A phenylalanine set between two prolines in a surface loop lay at the center of this site on an archaeal dihydrofolate reductase. A 64-residue minibinder was modelled against it, and single mutations were compared in turn with the baseline, the best design up to that point. Nothing was assayed: the structures and all effects on binding were predicted by a model.

Target sequence: MPLHLIWAEDEAGGIGRDGDLPWRQRTDLQRFKALTLGHPVVMGRRTWESLPFPLPGRENLVLTRDLSWSDEGLERTTLEEVKARSEAGETLFVIGGGEIYALTLDEAAVVHRTVVHITVEGADTHAPAMDTTWSLHSSETVPAQEGDQHDQTFEHWTRL

Starting binder sequence: PTKKEAKAFLKKLKEVLDKFKKPPTSKQKRELRALYKLYLAGKKTEEQVVAEVIAIMERPENQQ

In the starting complex that phenylalanine, target F53, was surrounded by L10, L13 and L17 of the binder's first helix and by L32 and Y36 of its second. The flanking target prolines, P52 and P54, extended the nonpolar surface. The second helix also faced the target's acidic D20, E49, D71 and E72, while the loop between the two helices passed target R24.

The first variant carried K37N, and the predicted verdict was neutral for binding. On the second helix, K37 had formed a salt bridge with target D71 and rested against E72. Asparagine kept both neighbors, trading the salt bridge for a hydrogen bond, which suggested that a full positive charge was dispensable here. The baseline kept its lysine.

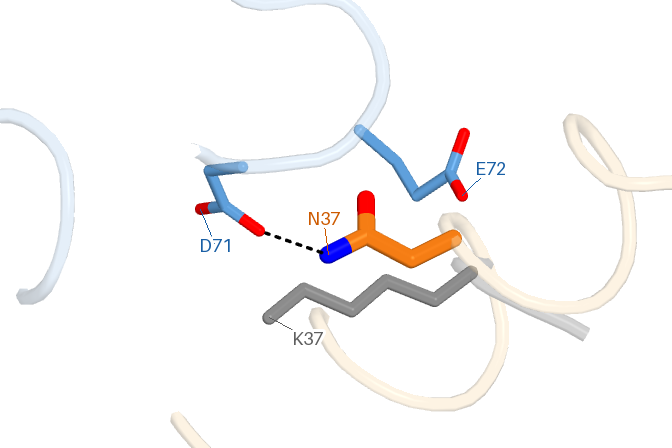
K37N beside target D71 and E72, with the old side chain gray, the new one orange and target residues blue, as in all the close-ups. In every panel, a dashed line is a polar contact in that particular model; a bond that most other predictions lack is treated as absent in the text.

With R33A, predicted binding weakened. Binder R33 had reached from the second helix across target W48, E49 and P52, hydrogen-bonding to the backbone of L51 and pairing with D71. Arginine suits such a place because it combines a long aliphatic stem with a charged, hydrogen-donating tip. Alanine offered neither, and the variant could not be placed reliably on the target.

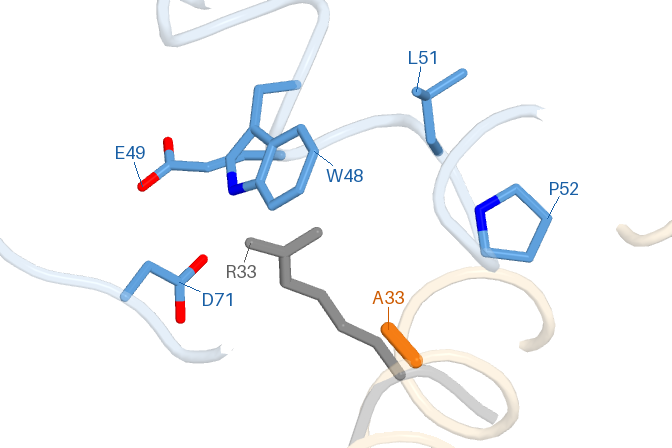
R33A with target W48, E49, L51, P52 and D71.

Following R33V, the target was expected to be bound worse than by the baseline. Again the binding geometry was uncertain. Valine supplied more nonpolar bulk than alanine, so the two results together implied that the position depended on arginine's reach, its polar tip or both. R33 stayed.

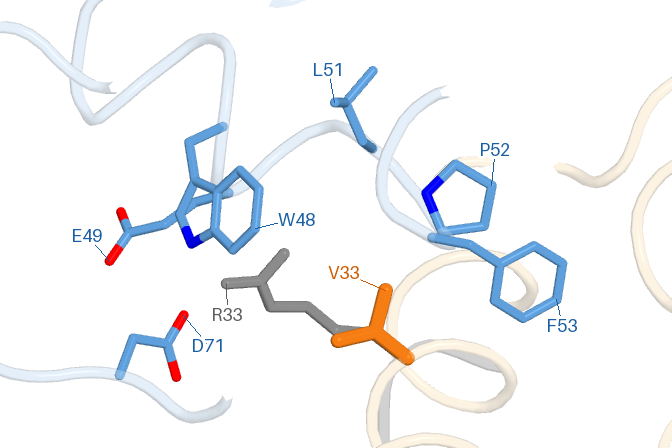
R33V laid onto the earlier design's pose, with target W48, E49, L51, P52, F53 and D71.

The mutation L40K was predicted to be destabilizing for binding. L40, late in the second helix, had leaned on target E72. Although lysine can pair with glutamate, the modelled variant settled into no dependable position, and there were no new contacts to interpret. Leucine may have provided packing that a flexible, charged side chain could not.

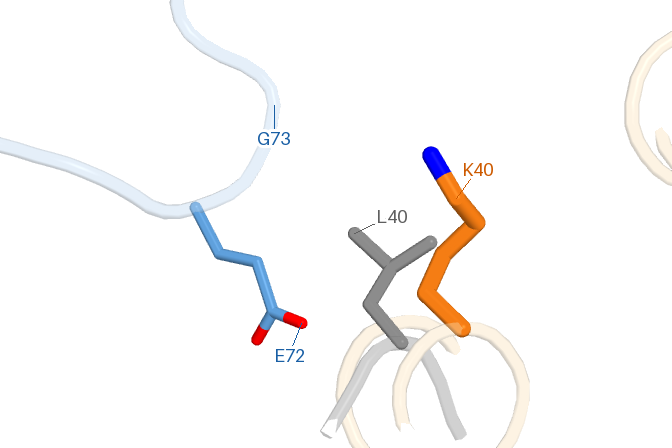
L40K near target E72 and G73.

With L17A, computed binding held steady. The first-helix leucine had been one of the side chains around target F53, whereas alanine made no persistent contact with the target. Elsewhere, binder K21 came to rest against target E146. This part of the cover over F53 appeared dispensable, but the mutation brought no advantage and was not kept.

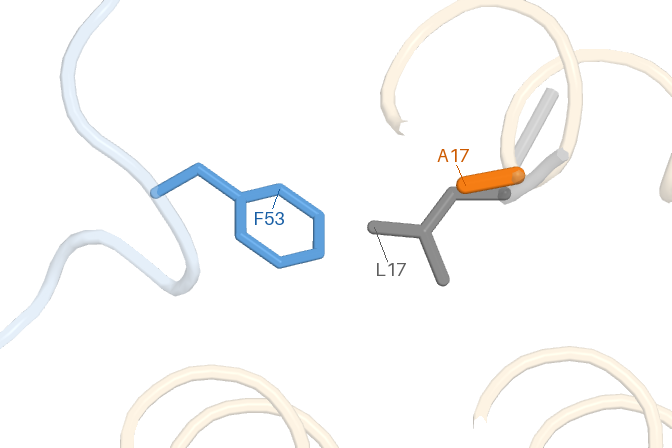
L17A beside target F53.

Following K14D, the target was predicted to be bound far better than by the baseline. Lysine at this first-helix position had simply lain against target P56. Aspartate preserved that contact and added a salt bridge to target K33. Binder D18 also paired with that lysine, and binder D18 and F20 gained backbone hydrogen bonds with target R26, while binder R33 lost its packing against target W48. The charge reversal probably let the end of the helix settle against a basic part of the target. This variant became the baseline.

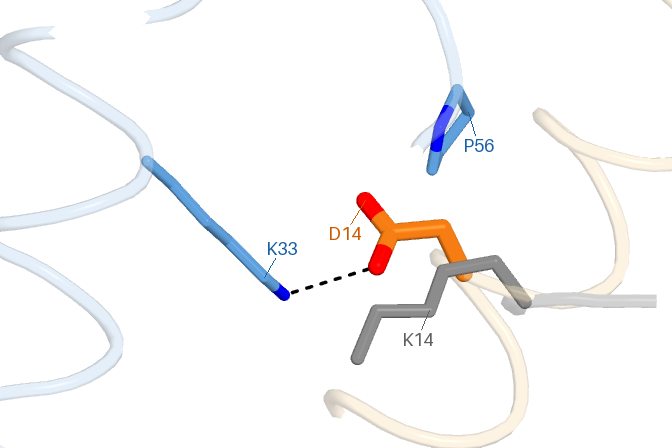
K14D with target K33 and P56.

For K21N, the computed verdict was neutral. In the binder's connecting loop, K21 had lain along target E146 and formed a salt bridge with it. The shorter, uncharged asparagine only grazed target R26, E146 and G147. Ion pairs between flexible loops often contribute little because water competes for both charges, and that may have been true here.

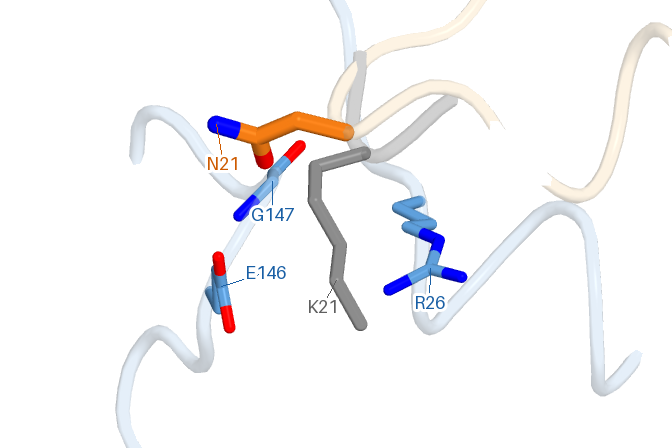
K21N near target R26, E146 and G147.

With D18K, modelled binding weakened. Binder D18 had made a salt bridge to target K33 and a backbone hydrogen bond with target R26. The new lysine instead put a positive charge close to target K33, and the backbone bond between binder F20 and target R26 was also lost. Repulsion was the likely cause, in keeping with a preference for acidic residues on this stretch of helix.

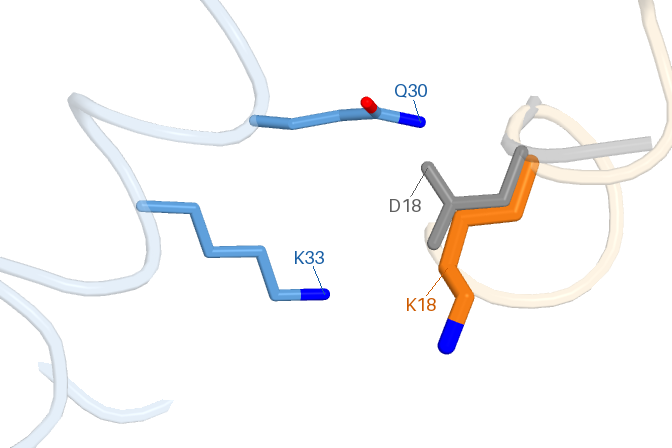
D18K with target Q30 and K33.

Following D14M, the target was expected to be held less well than by the baseline. Methionine lay against target F53 and P56 but could not form the salt bridge to target K33. In the binder's loop, P23 lost its packing with target R26, and K22 moved away from the like-charged target R24. Added nonpolar contact apparently did not compensate for the missing carboxylate.

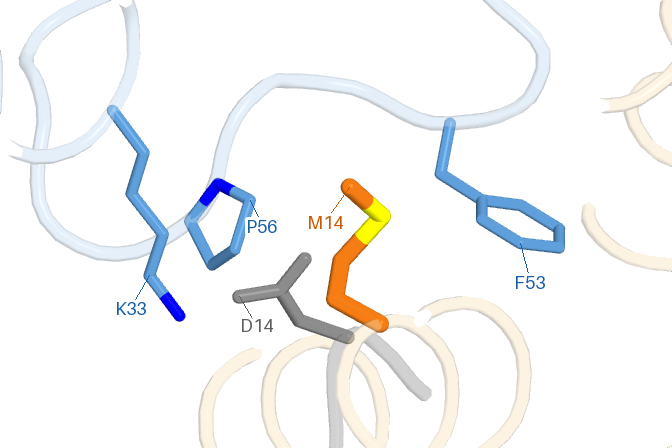
D14M with target K33, F53 and P56.

The variant carrying L32Q was rated neutral for predicted binding. From the second helix, leucine had touched both P52 and F53 of the target, while glutamine touched only F53. Binder K22 again drew away from target R24. An uncharged polar side chain was thus tolerated, perhaps because its methylene groups could still lie against the ring.

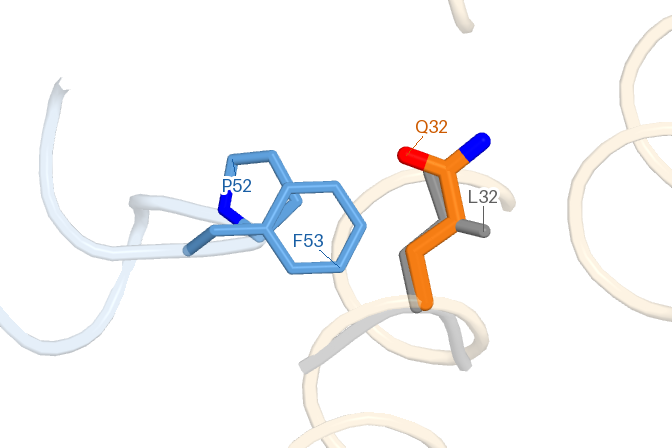
L32Q beside target P52 and F53.

With S26G, predicted binding was essentially unchanged. Binder S26, at the start of the second helix, had touched and hydrogen-bonded to target D20, which glycine scarcely reached. Binder L32 also slipped off target F53, while N62 and Q64 at the binder's C-terminus gained hydrogen bonds with target R24. Either the serine's bond was worth little or the new contacts offset its loss.

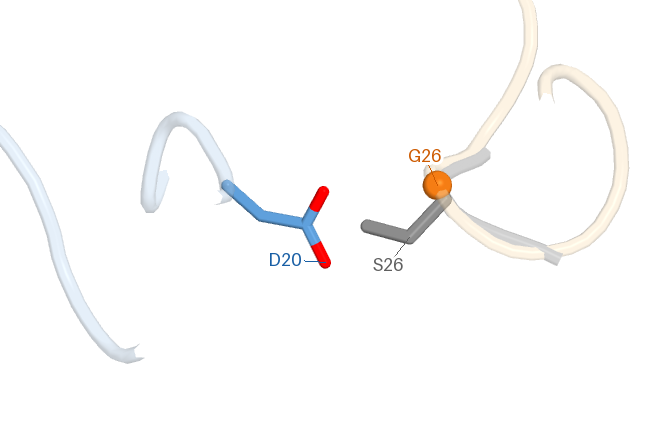
S26G beside target D20.

Following L13G, the target was predicted to be bound about as well as by the baseline. Removing the first-helix leucine left only a glancing contact with target F53, and binder L32 lost its hold on the ring as well. Binder E61 gained a salt bridge with target R24. Since glycine also tends to destabilize helices, the contacts did not readily explain this tolerance. The baseline retained L13.

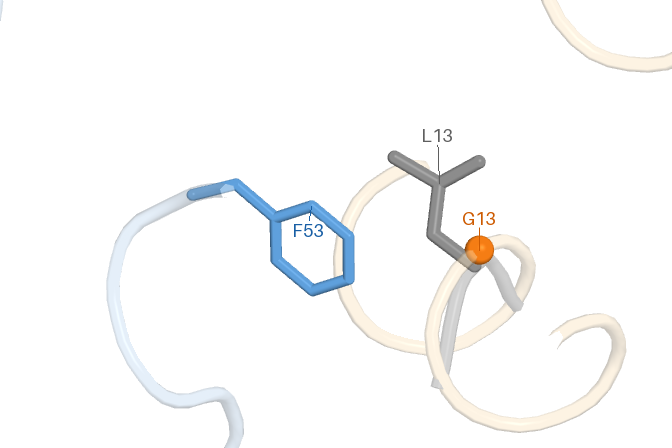
L13G beside target F53.

For D14I, the predicted verdict was strongly destabilizing for binding. Like methionine, isoleucine met target F53 and P56 and gave up the salt bridge to target K33. The binder's loop also loosened: F20 and P23 lost their backbone hydrogen bonds with target R26 and R24, respectively, and K21 no longer rested on target E146. Both nonpolar replacements pointed to the value of the negative charge, and the wider disturbance may explain why isoleucine cost more.

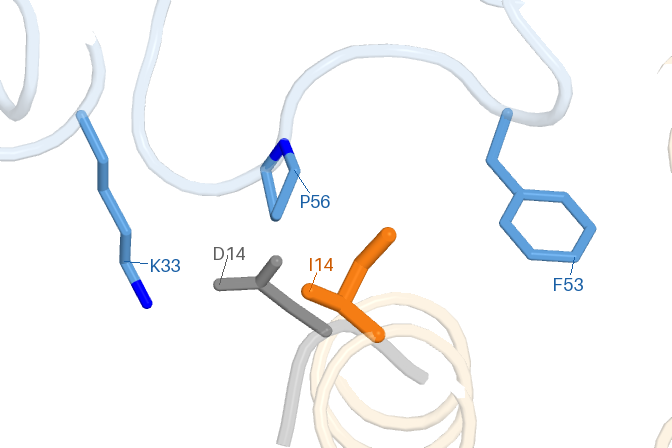
D14I with target K33, F53 and P56.

With K37R, modelled binding stayed level. Arginine reproduced lysine's salt bridge to target D71. Nearby, binder R33 shifted its packing from target E49 to W48, and binder K29 lost a salt bridge to target D20. Lysine, asparagine and arginine had each found a polar interaction with D71, with no evident preference among them.

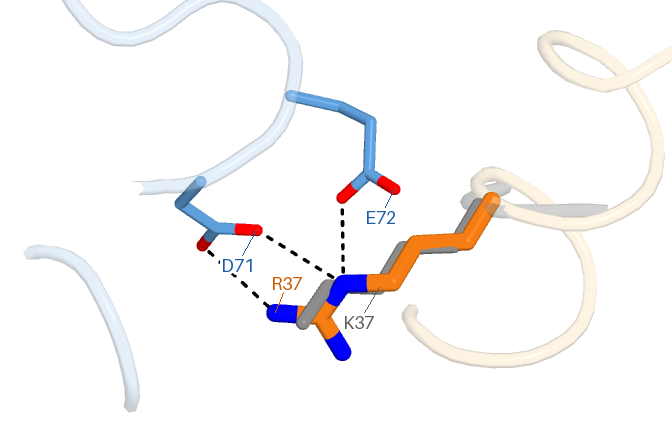
K37R with target D71 and E72.

Following L32I, the target was expected to be bound far better than by the baseline. Isoleucine touched the same target residues as leucine, P52 and F53. Binder D14 gained contact with F53, while the packing of binder P23 on target R24 and the salt bridge from binder K29 to target D20 disappeared. These changes did not account for so large a gain, although branching closer to the backbone may have fitted the two rings more snugly. L32I joined K14D in the new baseline.

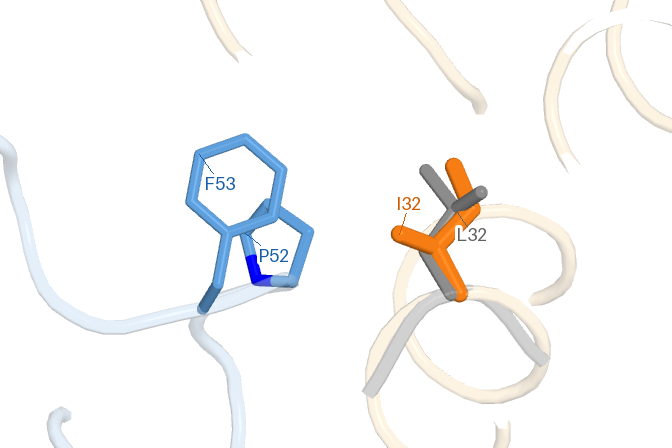
L32I beside target P52 and F53.

The mutation R30K was computed to be neutral for binding. On the second helix, binder R30 had formed a salt bridge with target D20, but lysine found no lasting partner despite having the same charge. As with S26G, an interaction with that aspartate could be lost without evident cost, suggesting that it played a minor part.

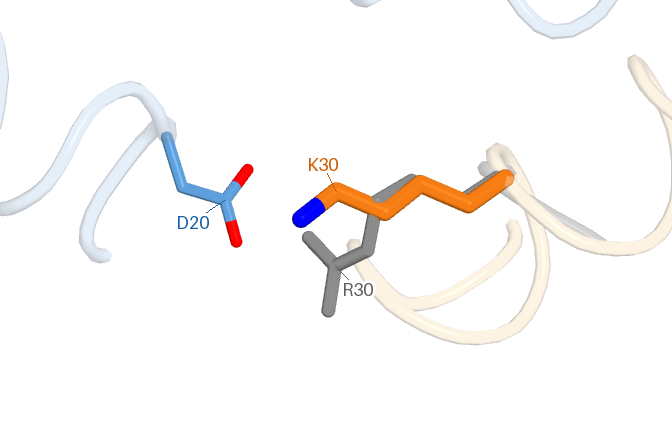
R30K near target D20.

With Y36Q, predicted binding held steady. The second-helix tyrosine had spanned target F53 and P54, and glutamine kept only the F53 contact. Binder R33 moved its packing from target E49 to F53, and binder E61 gained a backbone hydrogen bond with target R24. An aromatic ring seemed unnecessary here, possibly because the arginine helped cover the phenylalanine.

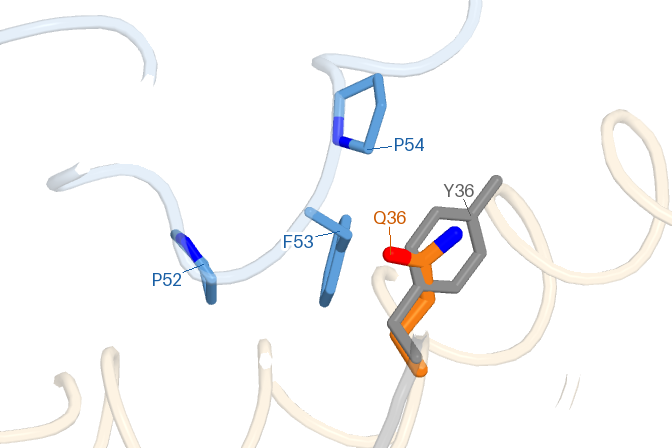
Y36Q with target P52, F53 and P54.

Following F20E, the target was expected to be held about as well as by the baseline. This binder loop residue engaged target R26 through a backbone hydrogen bond, which survived the change from an aromatic side chain to an acidic one. Binder E61 also gained a salt bridge with target R24. The path of the main chain probably mattered more here than the side chain, and the baseline was left as it was.

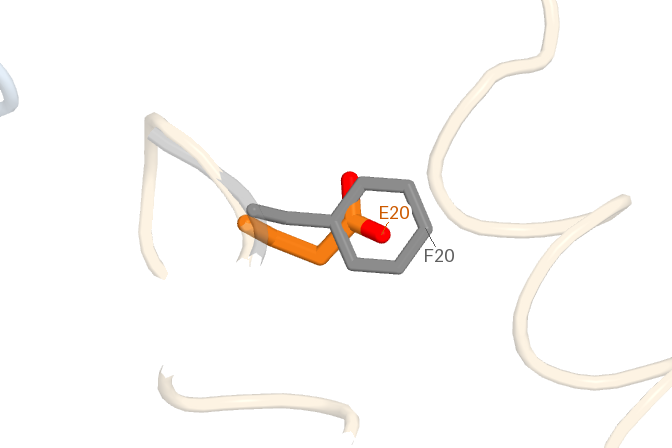
F20E on the binder, with no target residue close enough to be drawn.

For I32K, the computed verdict was strongly destabilizing for binding. Lysine still lay against target P52 and F53, but binder D14 lost contact with F53 and binder D18 lost its salt bridge to target K33. Binder L10 picked up target P56, and binder K21 came up against the like-charged target R26. Because neutral glutamine had been tolerated in place of leucine, the likely problem was a full charge beside nonpolar rings, together with the shifts that accompanied it.

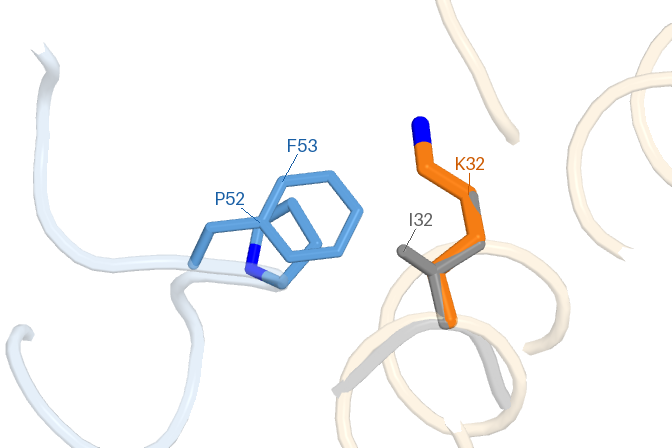
I32K beside target P52 and F53.

The best design overall was K14D/L32I, which had a confidently modelled interface and was predicted to bind far better than the starting design.

Final binder sequence: PTKKEAKAFLKKLDEVLDKFKKPPTSKQKREIRALYKLYLAGKKTEEQVVAEVIAIMERPENQQ

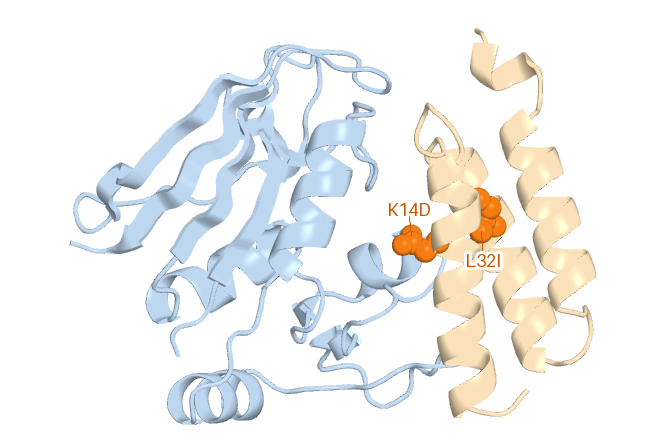
The whole final complex, with the target pale blue, the binder pale orange and the side chains changed by K14D/L32I as orange spheres.

Taken together, the predictions favored a binder that matched three neighboring surfaces. Opposite target K33, they favored acidic side chains at binder positions 14 and 18, with the following loop free to make backbone hydrogen bonds to target R24 and R26. Against target P52 and F53, they favored isoleucine at position 32. Between the target's L51 backbone and D71, they favored the long, hydrogen-donating arginine at position 33, supported farther along the helix by leucine at position 40.

Binder positions 13, 17, 20, 21, 26, 30, 36 and 37 accepted the replacements tried, though only one at a time, so the contacts around F53 could not be assumed dispensable together. The changes to avoid, by these predictions, were a positive charge at position 14 or 18, a nonpolar substitute for D14, a small nonpolar residue at position 33, and lysine at position 32 or 40.